Reading mutations in a minibinder against an anti-sigma factor antagonist

The chemical problem at this site is that greasy and charged groups sit close together. The target, an anti-sigma factor antagonist from Streptomycetaceae, presents hydrophobic side chains on helices and loops among acids, histidines and arginines. A binder has to cover the nonpolar surface while leaving the polar groups with either a partner or access to water.

Target sequence: MDRGVVGTTGRDRLSVAVQQQGHCAIFTPAGELDHHTAELLREPMERSVDEGCTKLVVDCSKLEFCDSTGLNVLLGARLKAEAAGGGVHLAGLRPVVARVFEITGAEAVFTVHDTLAEALAG

Starting binder, 93 residues: SKERLIELYKIMKGLLEKVLNGEDFDYEEAVDVAAYILLLLGPSEVMYAIDIMRSALYRAYKRGKYIPEPDDEFTLEEMIEIMDELIEEAKNN

Folding the sequences together gives this model.
């Protein structure tokens, strides 16, 4: 059974849809990932690793804004997933978010794909 | 370098001033300037303030004008004051 959409607790600036396909968990953040909303993504990603998912895929095609707190959520999830023998894949970064990742060097830290389909196929 | 960081801070301040005055601004420039500031700073408490300013500039860009929200940590005027403080600190260190 799909665990459903992880809703906001007082903020509508970010929603995170979670879907599981085998050992792969897919997270679709939509909106603004920042210090107000970061836990909405952090908690389900960490829980998925704790529950045995080893490949975490973040569909970033609806991610409109990501600050340093948002980046740290992704980095923390990567560390946790890799410790469990898996990893984190990012797909479909929008140009303005991708530009920040490029300038700061974050792009080199993650496995980044142009599309969700590519991230799922490996 | 210190000189490059001061230059970036001044550009960021100018972008915030345009938003305060209801003027159009170059959002692609805002994205680049903020990212280069974060790169030069590394992990620091200043990073938090820069992130808040990035969010403000993004929302102003998205909406075509800045609309304060109840949970905003800083007003635009306070953000500009922070930029002045950062510029002065960088010149003295």
């Amino acid at each position: 059974m799909d665990r459903g959409v992880v809703g906001t607790t007082g903020r509508d600036r970010l929603s995170v849809a979670v879907q599981q396909q085998g050992h792969c968990a897919i997270f679709t953040p939509a909106g603004e990932l920042d210090h107000h909303t970061a836990e909405l993504l952090r908690e389900p990603m960490e829980r998925s690793v704790d529950e045995g998912c080893t490949k975490l895929v973040v569909d970033c095609s609806k991610l409109e804004f990501c600050d340093s707190t948002g980046l740290n959520v992704l980095l923390g999830a990567r560390l946790k997933a890799e410790a469990a023998g898996g990893g984190v894949h990012l797909a479909g970064l929008r140009p303005v978010v991708a530009r920040v990742f490029e300038i700061t060097g974050a792009e080199a830290v993650f496995t980044v794909h142009d599309t969700l389909a590519e991230a799922l196929a490996g | 370098s210190k000189e490059r960081l001061i230059e970036l801070y001044k550009i960021m301040k100018g972008l915030l001033e345009k938003v305060l005055n209801g003027e159009d601004f170059d959002y692609e420039e805002a994205v680049d300037v903020a990212a280069y500031i974060l790169l030069l700073l590394g992990p620091s408490e200043v990073m938090y303030a820069i992130d808040i300013m990035r969010s403000a500039l993004y929302r102003a860009y998205k909406r075509g004008k800045y609309i304060p929200e109840p949970d905003d940590e800083f007003t635009l005027e306070e953000m500009i004051e922070i930029m002045d403080e950062l510029i002065e600190e960088a010149k003295n260190n």

Every structure and every verdict on binding here comes from computation, and none from experiment.

At the start, binder helix 2 lies against target Val96, Arg99, Val100 and Ile103. Binder helix 3 runs along target His35 and the stretch from Glu64 to Ser68, and the binder loop after it reaches target Arg11, Arg13 and His36. Each variant is built on, and compared with, the best design so far, which I call the incumbent. Mutations always refer to the binder.

1. D32V with K62N ranks far worse. In the incumbent, binder Asp32 on helix 2 forms a salt bridge with target Arg99 and touches target Ile103, while binder Lys62 on helix 3 pairs with target Glu64. Valine and asparagine are uncharged, so both ion pairs are forfeited, and the calculation finds no reliable placement for the binder. Losing charge complementarity is a plausible cause, though the blame cannot be divided between the mutations.

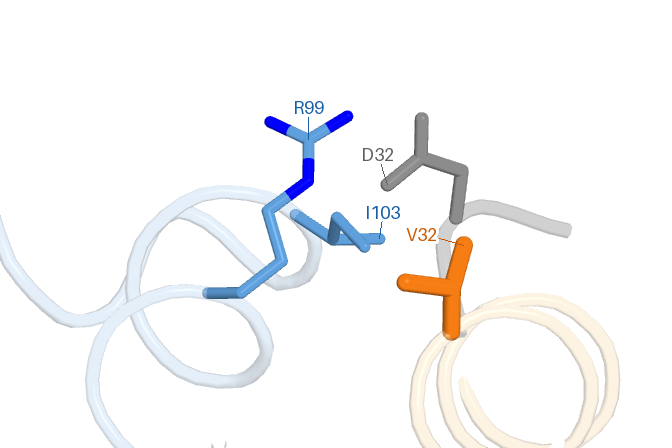
D32V beside target Arg99 and Ile103, with the old side chain in gray, the new one in orange and target residues in blue. In every panel, a dashed line is a polar contact in that particular model; the description keeps to bonds found in a majority of the models.

2. L39F with S55W is computed to be unfavorable. Binder Leu39 on helix 2 only grazes target Ile103 and Thr104, and phenylalanine there rests against Thr104. On helix 3, tryptophan keeps Ser55's contact with target Phe65 and adds a hydrogen bond to target Glu32, which also gains a salt bridge from binder Arg59. However, binder Val31 loses target Arg99, and binder Asp71 loses target His36. The added bulk may shift the fit, so local gains need not improve the whole interface.

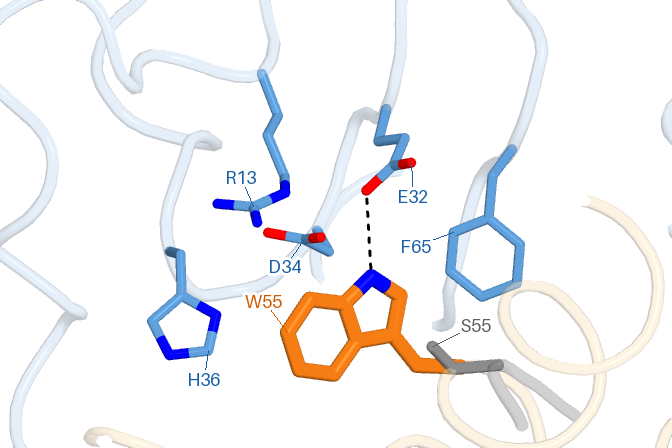
S55W with target Arg13, Glu32, Asp34, His36 and Phe65.

3. Y58E, on its own, is predicted to be severely damaging. Binder Tyr58 on helix 3 lies against target Glu32, Glu64 and Phe65 and hydrogen-bonds to Glu64. Glutamate removes the ring and brings a negative charge toward two target acids, and the complex can no longer be modelled with confidence. Lost packing and repulsion probably both contribute.

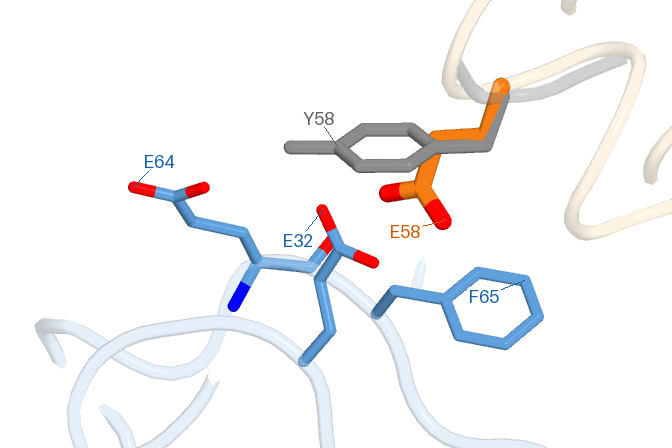
Y58E laid onto the earlier design's pose, with target Glu32, Glu64 and Phe65.

4. V33A ranks better and becomes the incumbent. Neither valine nor alanine at this helix 2 position makes a steady target contact. Elsewhere, binder Leu38 now meets target Ser68 and Thr104, while binder Asp71 leaves target His36. Alanine is smaller and suits helices well, so it may let helix 2 settle differently, but any such effect is indirect.

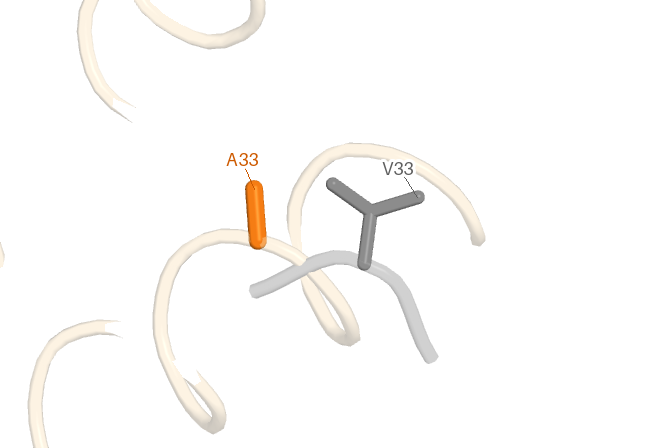
V33A, with no target residue close enough to be drawn.

5. L38F is predicted to be tolerated, with no real gain, so leucine stays. The ring on helix 2 keeps the contacts with target Ser68 and Thr104 and also reaches target Leu71. Meanwhile, binder Ala35 loses target Val100. It looks like a trade of one hydrophobic contact for another.

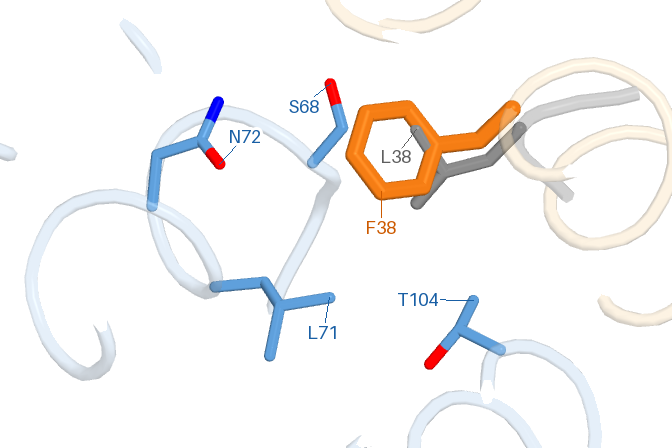
L38F with target Ser68, Leu71, Asn72 and Thr104.

6. R54V with M83I is favored by the calculation, and both are carried forward. Binder Arg54 on helix 3 touches target Phe65 and hydrogen-bonds to the backbone of target Cys66. Valine keeps only the Phe65 contact, while binder Asp51 gains a hydrogen bond to target Thr69. Position 83, on helix 4, has no steady target contact before or after. A nonpolar residue may suit the Phe65 surface better than a charge that is costly to take out of water, although M83I could contribute through the fold.

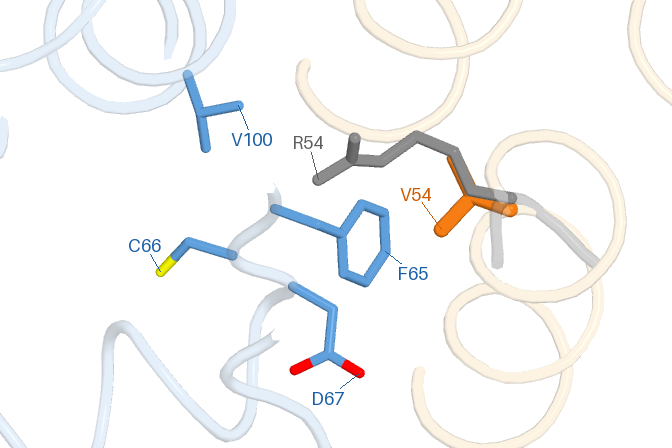
R54V with target Phe65, Cys66, Asp67 and Val100.

7. E28K with Y58E ranks far below the incumbent. Binder Glu28 on helix 2 has only a glancing contact with target Val96, whereas binder Tyr58 supplies the ring and hydroxyl described above. Again, no dependable complex emerges. Y58E alone had the same effect in variant 3, so this says little about lysine at 28, except that it offers no rescue.

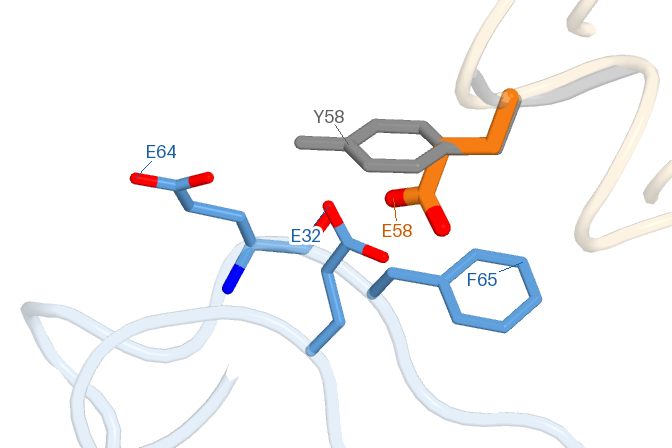
Y58E laid onto the earlier design's pose, near target Glu32, Glu64 and Phe65.

8. E28Q with V54I ranks about level, and neither is kept. Binder Gln28 stays at the fringe, brushing target Val96 and now Arg99. Isoleucine at binder position 54 touches target Phe65 just as valine does. Its extra carbon finds no new partner, which fits the unchanged prediction.

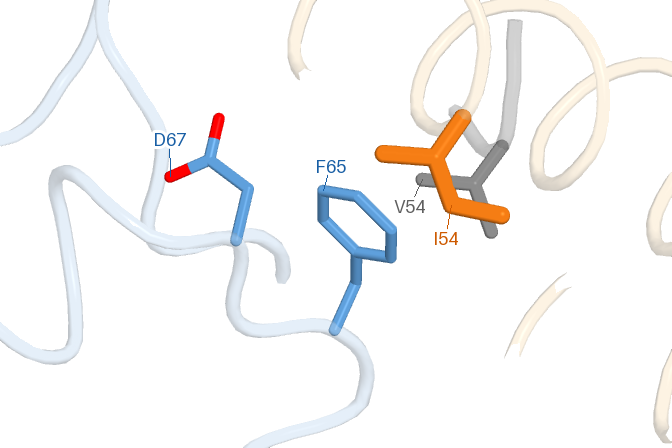
V54I with target Phe65 and Asp67.

9. D51S is strongly disfavored by the calculation. Binder Asp51 on helix 3 sits close to target Asp67, which looks like a repulsion worth removing. But it also hydrogen-bonds to the backbone and side chain of target Ser68, and to target Thr69. With serine, the binder has no convincing docked position. Carboxylates are good at capping the start of a helix, where these two target residues sit, and a short hydroxyl presumably cannot replace that network.

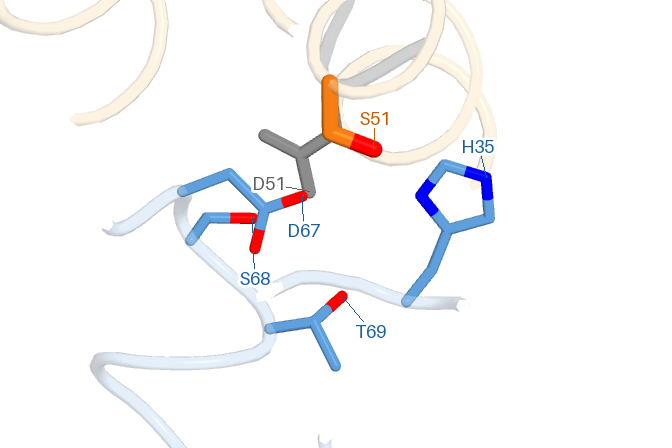
D51S laid onto the earlier design's pose, with target His35, Asp67, Ser68 and Thr69.

10. M47Y ranks worse. Both methionine and tyrosine at this helix 3 position contact target Ser68, so the contacts do not explain the drop. A flexible chain may simply fit there more easily than a rigid ring.

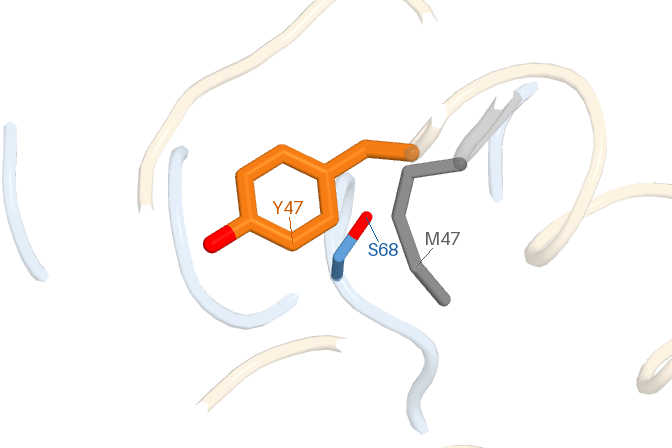
M47Y beside target Ser68.

11. Y27R with P43R is computed to be highly unfavorable. Binder Tyr27 on helix 2 only skims target Phe65 and Val96, and binder Pro43, in the loop before helix 3, has no steady target contact. Even so, the variant cannot be placed with any certainty. The lost contacts seem too slight to account for that. Replacing an aromatic residue and a loop-stiffening proline could disturb the binder's own shape.

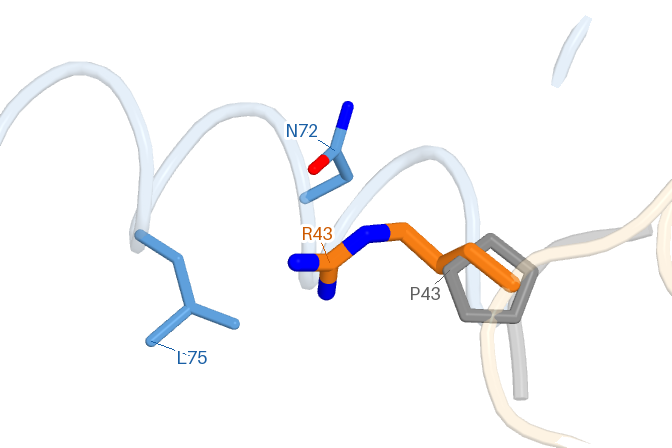
P43R with target Asn72 and Leu75.

12. V54F with P70E is predicted to be advantageous, and the pair enters the incumbent. Where binder Val54 touches only target Phe65, phenylalanine also reaches target Asp67 and Val100. In the binder loop, Pro70 has no steady contact and glutamate just brushes target Thr9. Binder Asp51 loses its bond to target Thr69, and binder Ile52 loses contact with target His35. The ring spanning two hydrophobic target residues is the likelier source of the gain, though it is not tested alone.

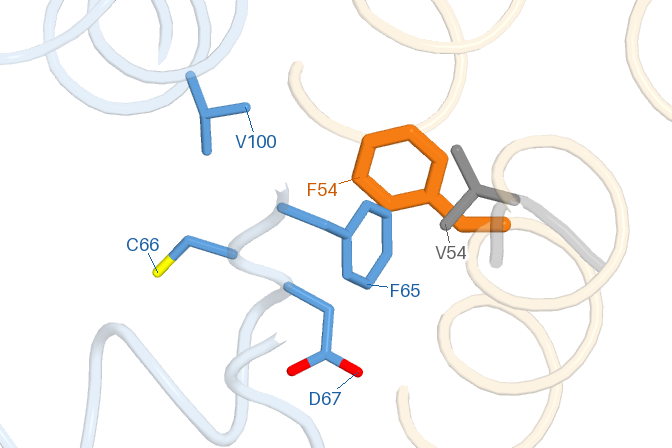
V54F with target Phe65, Cys66, Asp67 and Val100.

13. E70K makes no appreciable difference to the ranking, so glutamate remains. The faint contact between this binder loop position and target Thr9 disappears. Since reversing the charge is tolerated, the previous gain probably owes little to an acid here, although removing the proline might still matter.

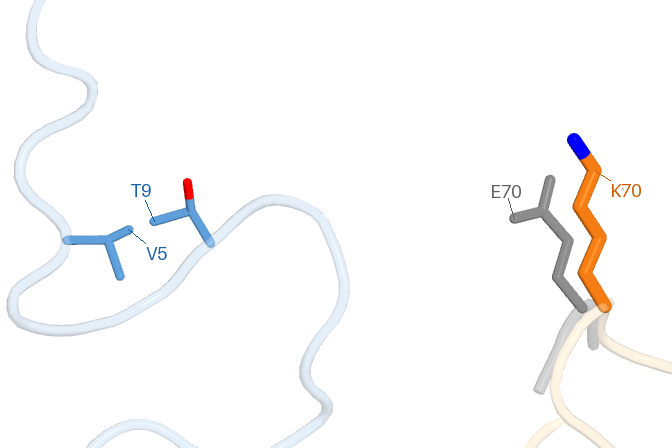
E70K with target Val5 and Thr9.

14. L38S with Y48L is computed to be roughly neutral and is not adopted. Serine at binder position 38 retains only a light touch on target Ser68 and Thr104. Leucine on helix 3 covers target His35 as Tyr48 does, and binder Asp51 regains target Thr69. Together with variant 5, this suggests that position 38 is permissive, which casts doubt on its contacts as the explanation for variant 4.

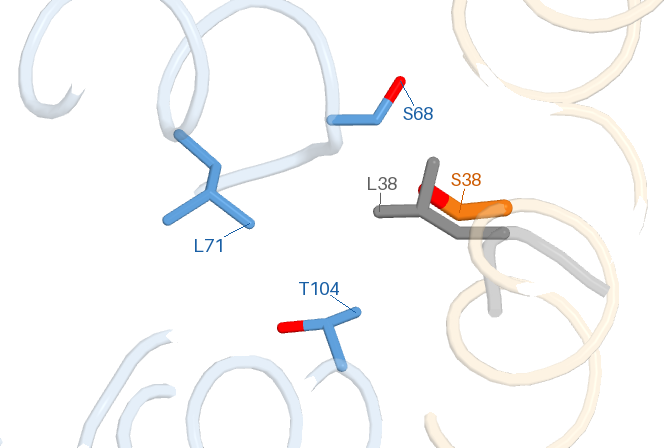
L38S with target Ser68, Leu71 and Thr104.

15. F54L with R59I is disfavored by the calculation. Binder Leu54 keeps target Phe65 but no longer reaches Asp67 or Val100. Also on helix 3, binder Arg59 lightly touches target Arg13 and Glu32, and isoleucine keeps only the Arg13 contact. The binder loop loses the salt bridge from Glu69 to target Arg13 and the contact from Asp71 to target His36. The result fits a preference for a ring at 54, but R59I may share the blame.

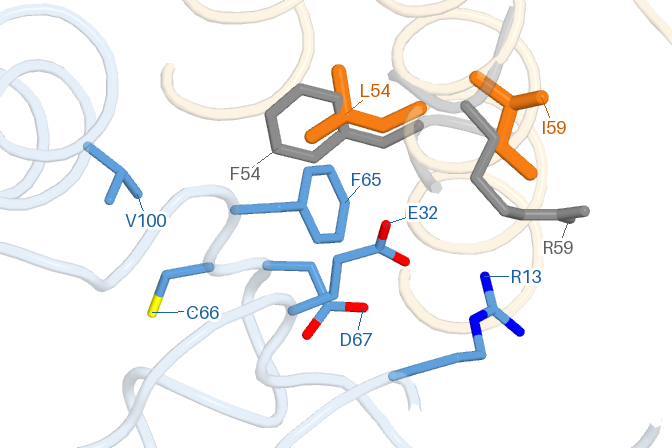
F54L and R59I with target Arg13, Glu32, Phe65, Cys66, Asp67 and Val100.

16. I11K with A33V ranks about the same, leaving the incumbent in place. Neither binder position, on helices 1 and 2 respectively, has a steady target contact before or after. Binder Asp51 gains target Thr69 and binder Asp71 loses target His36, two contacts that come and go without tracking the ranking. Restoring valine has no evident cost here, so the benefit of Ala33 may depend on the background or be masked by I11K.

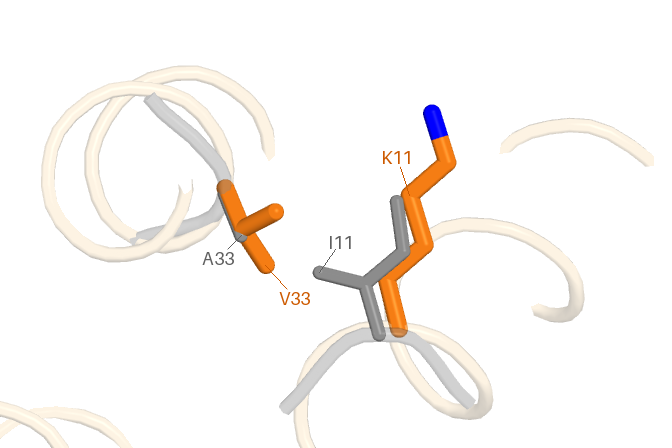
I11K and A33V, with no target residue near enough to be drawn.

The best design overall is variant 12, which carries V33A, R54F, P70E and M83I. It ranks far better than the start and its interface is predicted with confidence, though actual binding is unknown.

Final sequence: SKERLIELYKIMKGLLEKVLNGEDFDYEEAVDAAAYILLLLGPSEVMYAIDIMFSALYRAYKRGKYIPEEDDEFTLEEMIEIIDELIEEAKNN

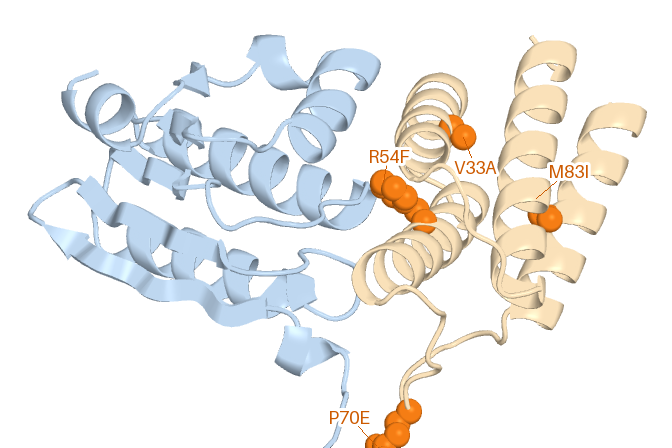
The final complex, with the target in pale blue, the binder in pale orange and side chains that differ from the start as orange spheres.

So what does this target want? The predictions favor an interface centered on binder helix 3. That means a carboxylate at 51 to hydrogen-bond with target Ser68, and tyrosine at 58 to cover target Phe65 and bond to target Glu64. Both are supported by single mutations. At 54 they favor a hydrophobic residue, with phenylalanine spanning target Phe65 and Val100 the best seen, although always in paired changes.

Around that center, the favored models keep binder Val31, Ala35 and Tyr36 against the target helix bearing Arg99, Val100 and Ile103. They also keep complementary charges: binder Asp32 to target Arg99, binder Lys62 to target Glu32 and Glu64, and binder Glu69 to target Arg13. Binder positions 38 and 70 appear forgiving.

The calculations argue against an acid at binder position 58, serine at 51 and tyrosine at 47. They also disfavor neutralizing 32 and 62 together, enlarging 39 and 55 together, and placing arginines at both 27 and 43.